One tyrosine dominates this site. It sits on a loop of the target, followed at once by a proline, a threonine and another proline, and together they make a greasy, ring-rich ledge. A nearby arginine adds positive charge. The target is dTDP-4-dehydrorhamnose reductase from Gammaproteobacteria, an enzyme that helps make the rhamnose building block of bacterial cell surfaces.

Target sequence: MRILLTGKNGQLGRCFQDAVAGSKHELFAFDSTELNIASAQQVTAIFAEVKPDIVVNAAAYTAVDKAETESEMAHAVNEAGVKHLAQAAESLGIPVIHVSTDYVFDGLAVEPYKPSDQTAPQGVYGASKLAGEQALAQVATRYLVLRTAWVFSEYGNNFVKTMLRLATERNALSVVADQYGCPTYAGDLAKAILALCDQYEQTGELAWGVHHYCGDLPTSWHGFARTIFAKGLKHGAIDKIPQLTAISTDQYPTPAKRPEYSVLNTDTLAELGVQASNWLMALDRVMNKLQGNAK

The binder is a small helical protein of 76 residues.

Starting binder sequence: MERVLDKFEDNLDELMNMSDEELKEFFEEQIEKLDEEEREEFRKHFKKAMGDKEMDMENIRDFLITILIIMMMDRF

The two are predicted to dock like this:
């Protein structure tokens, strides 16, 4: 199939390019300088040129704190941009796979959020992403929304690479311990999306609607940092483990509110044969890739 | 405090790629630019987060790096 990918230079976008390179699909990948989804004209022109069979949208405004003062920009990309993709895809009669966020929830749950659970975003970023999900659902006949959380990879800027870098330069670090979620390897998310593309090619159908894809083991950011350091030492990415202090969210000022609980239920994709990310094993793979790309 | 957070927001991608030494220099610049009212607000937030620790440059940098980590945690 001819796959159109937006957001090619992000973590997922780069992992998806790697995953597709081993497949029979033709990938047409764009970053925001080549395709700004906030521009309906650019979307229309690129769809007319490429004539894709399926769209994978990994483009988003992702500056969570900055969104609090840039609501128009956040919505231009996360809502209007998604609407533009939905309109262009519907005019061609093709599906959209769109990546969304755990920030659509209020963070007050005591058990994993189901795709059908009530949304209540607490900030501009989450609100703009939810508005995009709603715009997609209003316009597109065939779509998948994949909500994910705590994405990491060998690419870009992320928590794993930040923790490893700081551990080489500092004796002690403080990380919040009162926020829970599931770390998600972008490479596993990319393979999940590719498997969904393969199912669509084989059958012409998917389980349209909202699904969740995340890592398979809940932890705190503090617990995640501990795991990163243990594996970093094992793989030689760091030579000592810094002293790691557990702190609470309310001790430190930040512009945007962070959810206390963001564990997502992934059963609806597991029922389709798409298993949650084994992020402990994925961390070992990421450590190996970072050591091989340590230049 | 708000001025410092605004600078973190505006420069987050760049800050995520800075060495510890570059971060230290950036933080010292931002603290130096604060007026009297801003310094008082900063001290209140520092005390809430750091408790009884002395407000020296080492502890100020620890406080600010912790905020930066929190702001980076959810980058997609």
């Amino acid at each position: 199939m001819r796959i159109l990918l937006t957001g090619k230079n992000g973590q997922l976008g780069r992992c998806f390019q790697d995953a597709v390179a081993g497949s029979k699909h033709e990938l047409f990948a764009f970053d925001s300088t080549e395709l700004n989804i906030a521009s309906a004209q650019q979307v229309t022109a690129i769809f007319a040129e490429v004539k894709p069979d399926i769209v994978v949208n990994a483009a988003a405004y992702t500056a969570v704190d900055k969104a609090e003062t840039e609501s128009e920009m956040a919505h231009a990309v996360n809502e209007a941009g998604v609407k533009h993709l939905a309109q262009a895809a519907e005019s061609l009669g093709i599906p959209v796979i769109h990546v969304s966020t755990d920030y659509v929830f209020d963070g007050l749950a005591v058990e994993p959020y189901k795709p059908s659970d009530q949304t209540a975003p607490q900030g501009v970023y989450g609100a703009s992403k939810l508005a995009g999900e709603q715009a997609l659902a209003q316009v597109a006949t065939r779509y998948l929304v994949l909500r994910t959380a705590w994405v990491f990879s060998e690419y870009g800027n992320n928590f794993v690479k930040t923790m490893l870098r700081l551990a080489t330069e500092r004796n002690a670090l403080s990380v919040v311990a009162d926020q829970y979620g599931c770390p998600t390897y972008a490479g596993d998310l990319a393979k999940a999306i590719l498997a969904l593309c393969d199912q669509y090619e084989q059958t012409g159908e998917l389980a349209w609607g909202v699904h969740h894809y995340c890592g398979d083991l809940p932890t705190s950011w503090h617990g995640f940092a501990r795991t990163i350091f243990a594996k970093g030492l094992k793989h030689g990415a760091i030579d000592k483990i810094p002293q790691l202090t557990a702190i609470s969210t309310d001790q430190y000022p930040t512009p945007a509110k962070r959810p206390e609980y963001s564990v997502l239920n992934t059963d609806t994709l597991a029922e389709l044969g798409v298993q949650a990310s084994n992020w402990l094993m994925a961390l070992d793979r990421v450590m190996n890739k970072l050591q091989g790309n340590a230049k | 405090m708000e001025r410092v957070l605004d600078k973190f927001e505006d420069n987050l991608d760049e800050l995520m790629n800075m060495s510890d030494e570059e971060l230290k220099e950036f933080f010292e610049e931002q603290i130096e630019k604060l007026d009297e009212e801003e310094r008082e607000e900063f001290r209140k937030h520092f005390k809430k987060a750091m408790g009884d620790k002395e407000m020296d440059m080492e502890n100020i940098r620890d406080f600010l790096i912790t905020i930066l980590i929190i702001m980076m945690m959810d980058r997609f």

Every structure and every ranking here is computed, not measured, so real experiments could tell a different story.

Now the numbers. The tyrosine is target Y252, the ledge continues through P253, T254 and P255, and the arginine is R170. In the starting model, binder residues A49, F63, T66, I67 and I70 gather around Y252, L5 rests on the prolines, and D20 and D62 both form salt bridges with R170. The binder's C-terminal tail runs toward target residues Y103 and W221.

### Variant 1: D20 and I65

The mutations are D20->Y, at the start of helix 2, and I65->F, on helix 4. In the parent sequence, D20 makes a salt bridge with target R170 but also sits near the like charge of E169. I65 only grazes L166 and R170.

This variant ranks lower, so the parent sequence stays. F65 gains contact with L166, R170 and L173, and Y20 still hydrogen-bonds to R170. What disappears is a negative charge facing a positive one, which may be part of the cost, though the two mutations can't be separated.

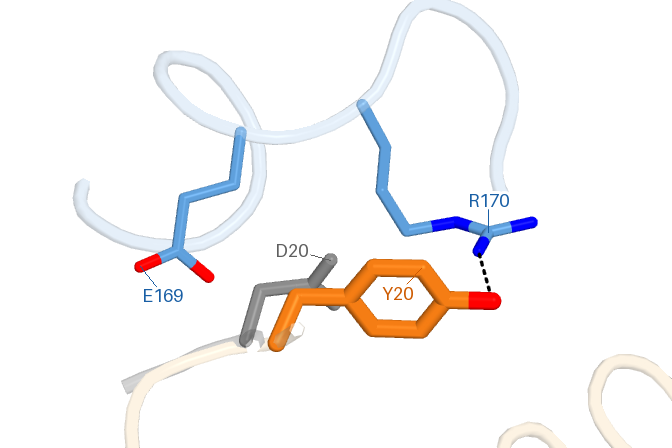
D20->Y on the binder, beside target residues E169 and R170; the old side chain is gray, the new one orange and the target blue. Dashes in these pictures mark polar contacts in a single prediction; the text goes by what most predictions agree on, which may be fewer bonds.

### Variant 2: E9 and F63

Here we have E9->D on helix 1 and F63->N on helix 4. E9 lies along target D65, K66 and P255, while F63 presses its ring against Y252 and P253.

The variant ranks far lower, and the parent sequence is kept. The model doesn't settle on a trustworthy arrangement, so there are no new contacts to read. One plausible reason is that asparagine, small and polar, is a poor substitute for an aromatic ring against tyrosine and proline. E9->D changes too, so that stays a suspicion.

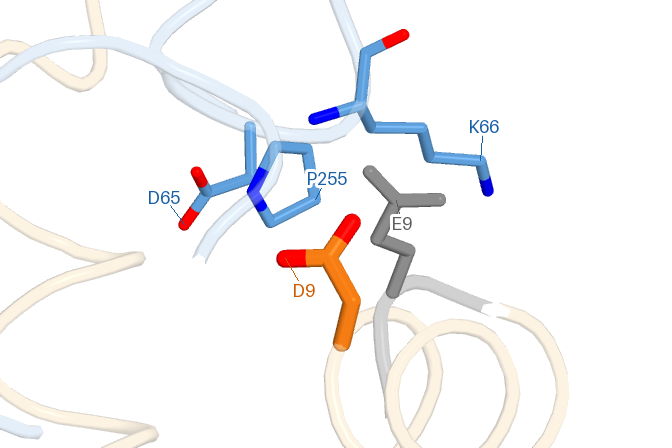
E9->D laid onto the earlier design's pose, near target residues D65, K66 and P255.

### Variant 3: E9, I70 and D74

Three mutations: E9->A, I70->M and D74->G. E9 has the contacts we just met. I70, on helix 4, touches V176, Y252 and T254. D74, in the tail, hydrogen-bonds to Y103 and makes a salt bridge with R258.

This one ranks higher, and all three mutations enter the parent sequence. A9 still meets D65 and K66. M70 keeps its three neighbors, and its backbone now bonds to R258. G74 loses the salt bridge but reaches Y103 through its backbone. Methionine is as oily as isoleucine, which probably explains why it suits the same surface. Which mutation helps most is unknown.

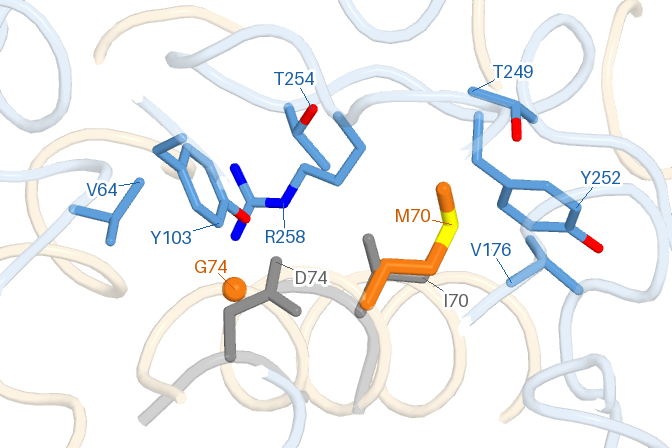
I70->M and D74->G, with target residues Y103, V176, Y252, T254 and R258 among those drawn.

### Variant 4: D13, M18 and M50

The mutations are D13->N, M18->E and M50->F. D13 hardly meets target N157, M18 offers a backbone hydrogen bond to R165 from the loop between helices 1 and 2, and M50, on helix 3, just brushes Y252.

The variant ranks lower, and the parent sequence stands. F50 now lies against Y252, and E18 keeps the backbone bond to R165, so the altered positions look sound. Several backbone hydrogen bonds in the tail vanish, but the contacts don't show why, or which mutation is responsible.

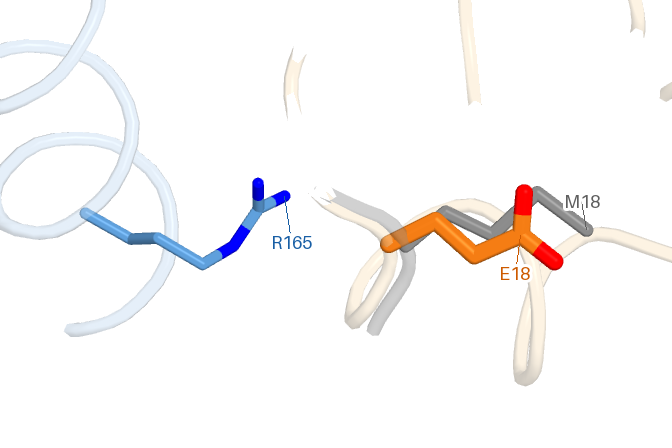
M18->E on the binder, near target residue R165.

### Variant 5: M72 and M73

Now M72->Q and M73->L, where helix 4 gives way to the tail. M72 sits against F159 and T162. M73 fills a space between F159, V176 and W221.

The ranking is level with the parent sequence, which stays in place. Q72 hydrogen-bonds to T162 and touches N158. L73 keeps F159 and W221 but gives up V176. A polar side chain beside threonine and asparagine is reasonable chemistry, and the gains and losses may simply offset each other.

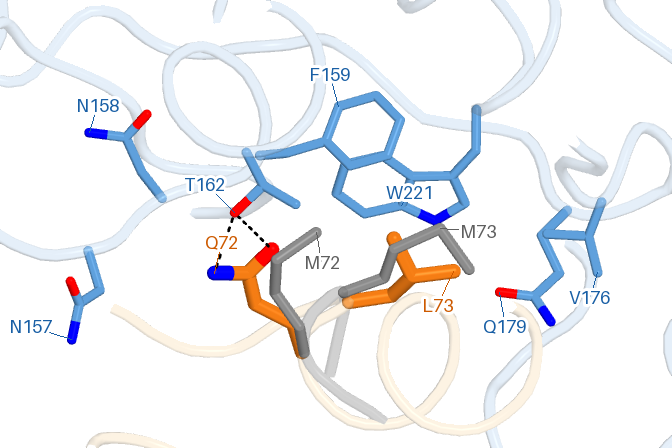
M72->Q and M73->L, with target residues N158, F159, T162, V176 and W221 among those drawn.

### Variant 6: D62 and F63

Two neighbors on helix 4 change: D62->S and F63->W. D62 holds the salt bridge to R170, and F63 covers Y252 and P253.

This ranks far lower, and the parent sequence is unchanged. S62 scarcely reaches R170. W63 still lies against Y252 but loses P253, perhaps because the larger ring system doesn't fit the same space. With the salt bridge gone as well, this variant alone can't divide the blame.

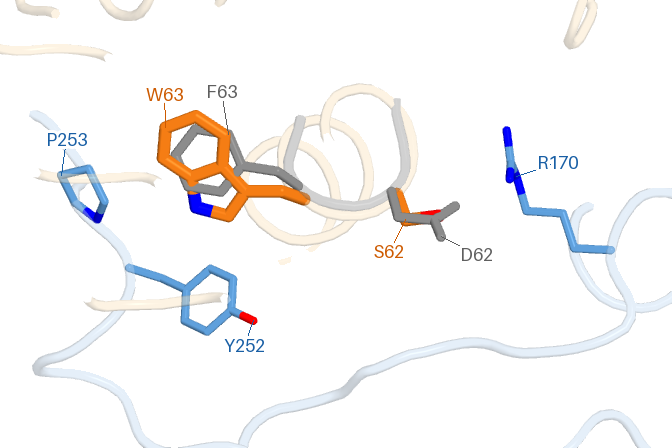
D62->S and F63->W, beside target residues R170, Y252 and P253.

### Variant 7: D13 and D62

D62->S returns, this time with D13->N and with F63 left alone. Again, D62 bridges to R170, and D13 has only a faint contact with N157.

The variant ranks about even with the parent sequence, which is retained. S62 now hydrogen-bonds to R170, and N13 is as marginal as D13 was. Serine is polar enough to satisfy arginine in part, which may be why losing the full charge costs little here. It also shifts suspicion in the previous variant toward the tryptophan.

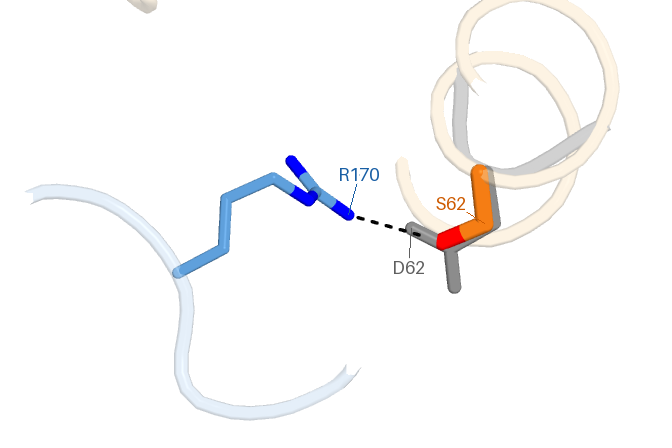
D62->S on the binder, facing target residue R170.

### Variant 8: D62, I65 and F76

The mutations are D62->K, I65->V and F76->L. D62 makes its salt bridge with R170, I65 rests on the same arginine, and F76, the final residue, touches N157 while its backbone bonds to that of W150.

The variant ranks far lower, so nothing is carried forward. K62 finds no stable partner, V65 still meets R170, and L76 moves to V151. Lysine places positive charge near a positive arginine, a likely source of trouble, but three mutations arrive together and none is isolated.

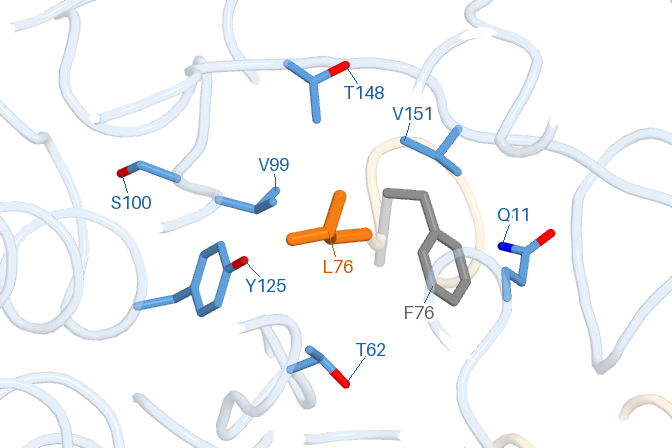
F76->L at the end of the binder, with target residues T62, Y125, T148 and V151 among those drawn.

### Variant 9: R75 and F76

The last two residues change: R75->G and F76->Q. R75 hydrogen-bonds to the backbone of T62 and touches A63. F76 has the contacts just described.

This variant ranks higher, and both mutations join the parent sequence. G75 comes only lightly near T62, V64 and Y125. Q76 touches V151, and its backbone bonds to Y125. Next door, M73's backbone now bonds to Y103 and R258. The tail has clearly resettled, but the contacts don't say which mutation matters.

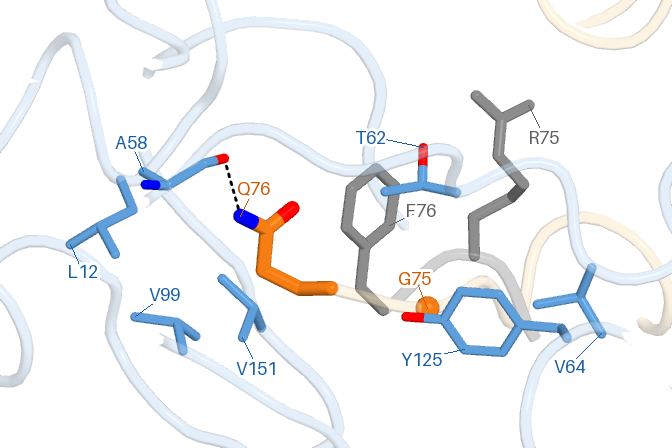
R75->G and F76->Q, with the old binder laid onto the new pose, near target residues T62, V64, Y125 and V151.

### Variant 10: R61 and M73

Here are R61->M on helix 4 and M73->G in the tail. R61 sits close to the like charge of target R170. M73 touches V176 and W221 and has those backbone bonds to Y103 and R258.

The variant ranks higher, and both mutations are kept. M61 has little contact with R170, and G73 retains only the backbone bond to R258. Removing a positive charge beside an arginine may ease repulsion, but the glycine comes with it, so the credit is shared.

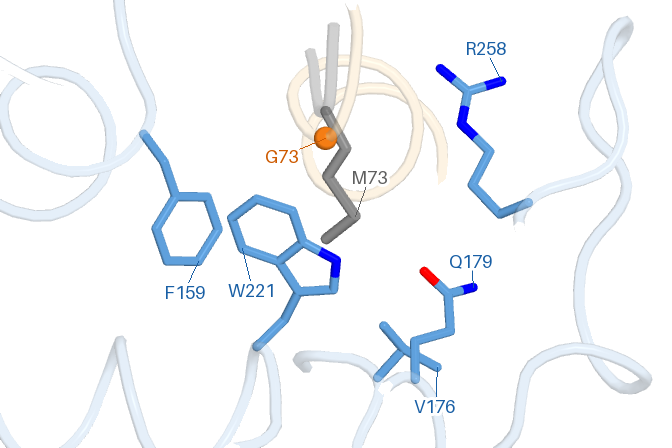
M73->G in the binder's tail, with target residues V176, W221 and R258 among those drawn.

### Variant 11: E28 and M72

The mutations are E28->K on helix 2 and M72->Q again, now in a changed parent sequence. E28 touches nothing on the target, and M72 leans on N158.

There is no real movement in the ranking, and the parent sequence remains. K28 is still away from the target. Q72 adds a hydrogen bond to T162, while G73 loses its bond to R258. As before, a polar residue at 72 seems acceptable rather than advantageous.

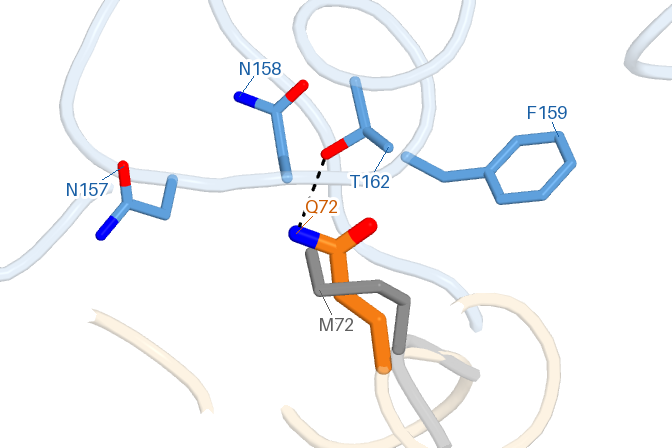
M72->Q on the binder, near target residues N157, N158, F159 and T162.

### Variant 12: L12 and A49

L12->F lies on helix 1, away from the target. A49->G is on helix 3, where the alanine rests against Y252.

The outcome is on par with the parent sequence, which is kept. F12 still makes no contact. G49 gives up its methyl group, but its backbone now bonds to Q251 and Y252. Both residues are small, so the close approach to the tyrosine probably survives either way.

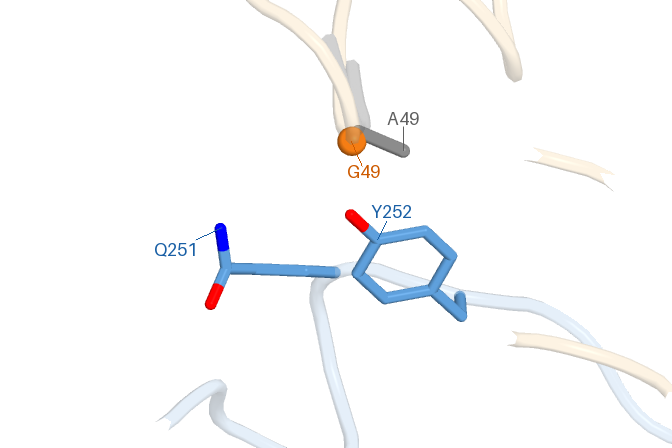
A49->G on the binder, beside target residues Q251 and Y252.

### Variant 13: L5 and G74

Now L5->E on helix 1 and G74->P in the tail. L5 covers P253, T254 and P255. G74 passes lightly by V64 and Y103.

This variant ranks far lower, and the parent sequence holds. E5 still meets both prolines but not T254, and M1 loses P253. P74 lies against Y103. A charged side chain is a poor match for a greasy proline surface, and proline is far stiffer than glycine. Either could hurt, and the two aren't separated.

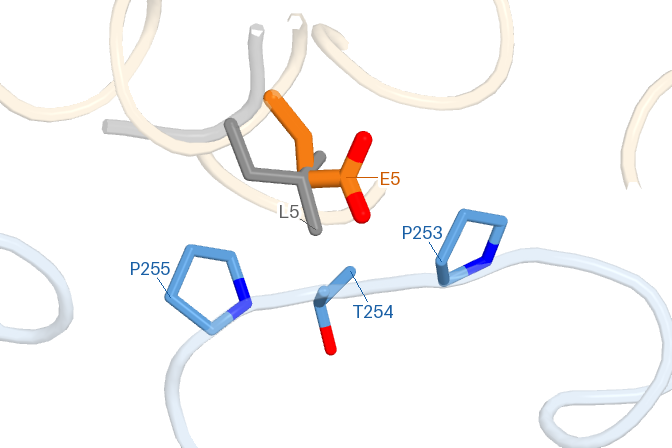
L5->E on the binder, against target residues P253, T254 and P255.

### Variant 14: E2, E28 and K33

Three charge swaps: E2->K, E28->K and K33->D. None of the original residues reaches the target.

The ranking stays essentially the same, and so does the parent sequence. The new side chains don't reach the target either, so a flat result is easy to accept.

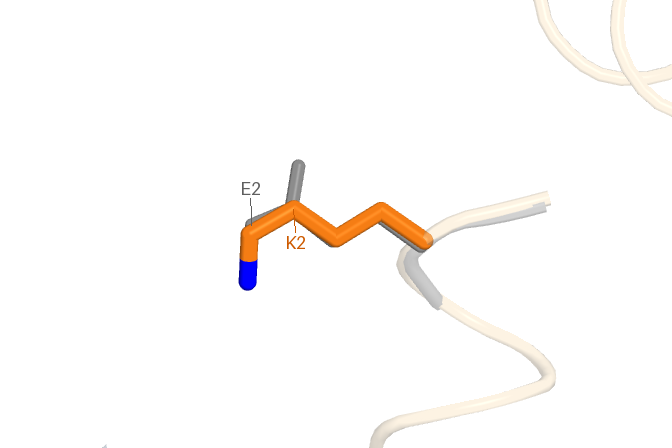
E2->K on the binder, with no target residue close enough to be drawn.

### Variant 15: M16 and A49

M16->Q, on helix 1, comes with a second appearance of A49->G. M16 touches T162, and A49 touches Y252.

The variant ranks alongside the parent sequence, which is unchanged. Q16 shifts to N157, and its backbone bonds to R165. G49 makes the same backbone bonds as before. Near threonine and asparagine, oily and polar side chains both seem workable.

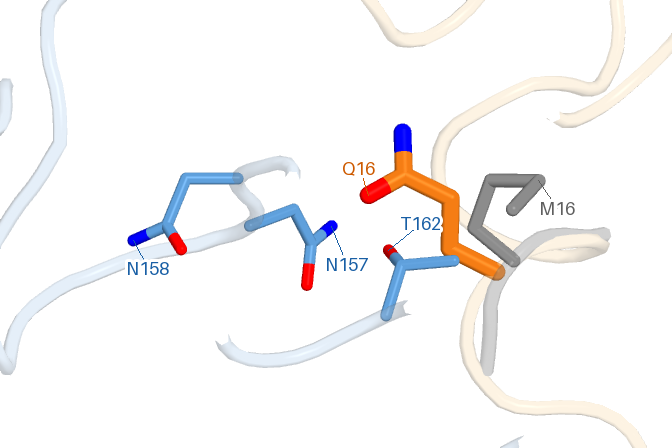
M16->Q on the binder, near target residues N157, N158 and T162.

### Variant 16: D13 and Q76

The mutations are D13->E and Q76->D. D13 barely grazes N157, and Q76 bonds to Y125 through its backbone.

Again the ranking is about equal, and the parent sequence stays. E13 gains a hydrogen bond to N157. D76 bonds to T101 and Y125 but sits near the like charge of D102, which may cancel the benefit.

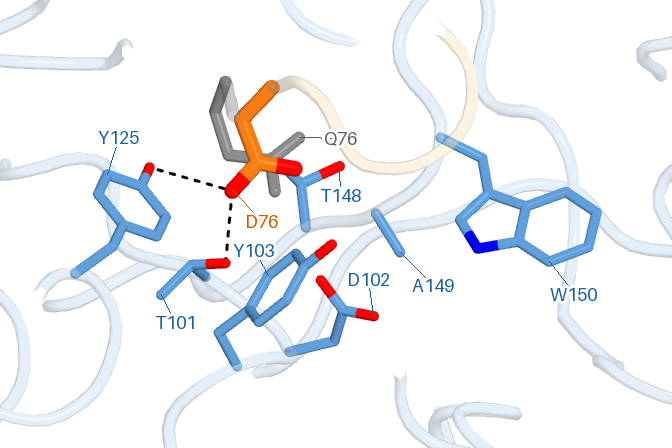
Q76->D at the end of the binder, with target residues T101, D102 and Y125 among those drawn.

### The final design

The best design overall is the parent sequence left by variant 10. It carries E9->A, R61->M, I70->M, M73->G, D74->G, R75->G and F76->Q, and it ranks far higher than the start, with a confidently modelled interface.

Final binder sequence: MERVLDKFADNLDELMNMSDEELKEFFEEQIEKLDEEEREEFRKHFKKAMGDKEMDMENIMDFLITILIMMMGGGQ

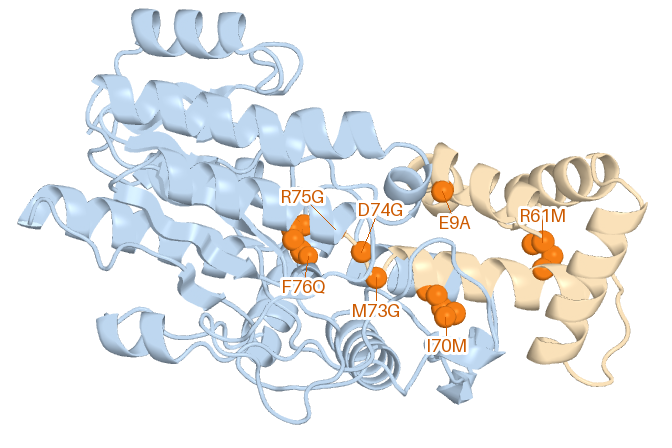
The whole final complex, with the target pale blue, the binder pale orange and the side chains that differ from the start shown as orange spheres.

### What this target wants

The predictions favor an oily, well-fitted cover over Y252 and the prolines. F63, I67, M70 and L5 carry much of it, with small A49 tucked in close. At 63, both asparagine and tryptophan appear in variants that rank far lower, so phenylalanine looks like the safe choice. At 49, glycine does as well as alanine. At 5, avoid charge, with the caution that glutamate was only tried alongside a proline in the tail.

R170 wants a negative or at least polar partner. Keep D20, and keep aspartate or serine at 62. Positive charge nearby is a poor bet: lysine at 62 accompanies a steep drop, and removing R61 accompanies a gain, though neither is isolated.

Around N157, N158 and T162, positions 16 and 72 accept methionine or glutamine. The tail, from 73 to 76, seems to favor small residues and backbone hydrogen bonds to R258 and Y125 over bulk. Glycines arrive there with every gain, always in company, while a proline at 74 accompanies a large loss. Positions 2, 28 and 33 face away from the target, and changing their charge makes no visible difference.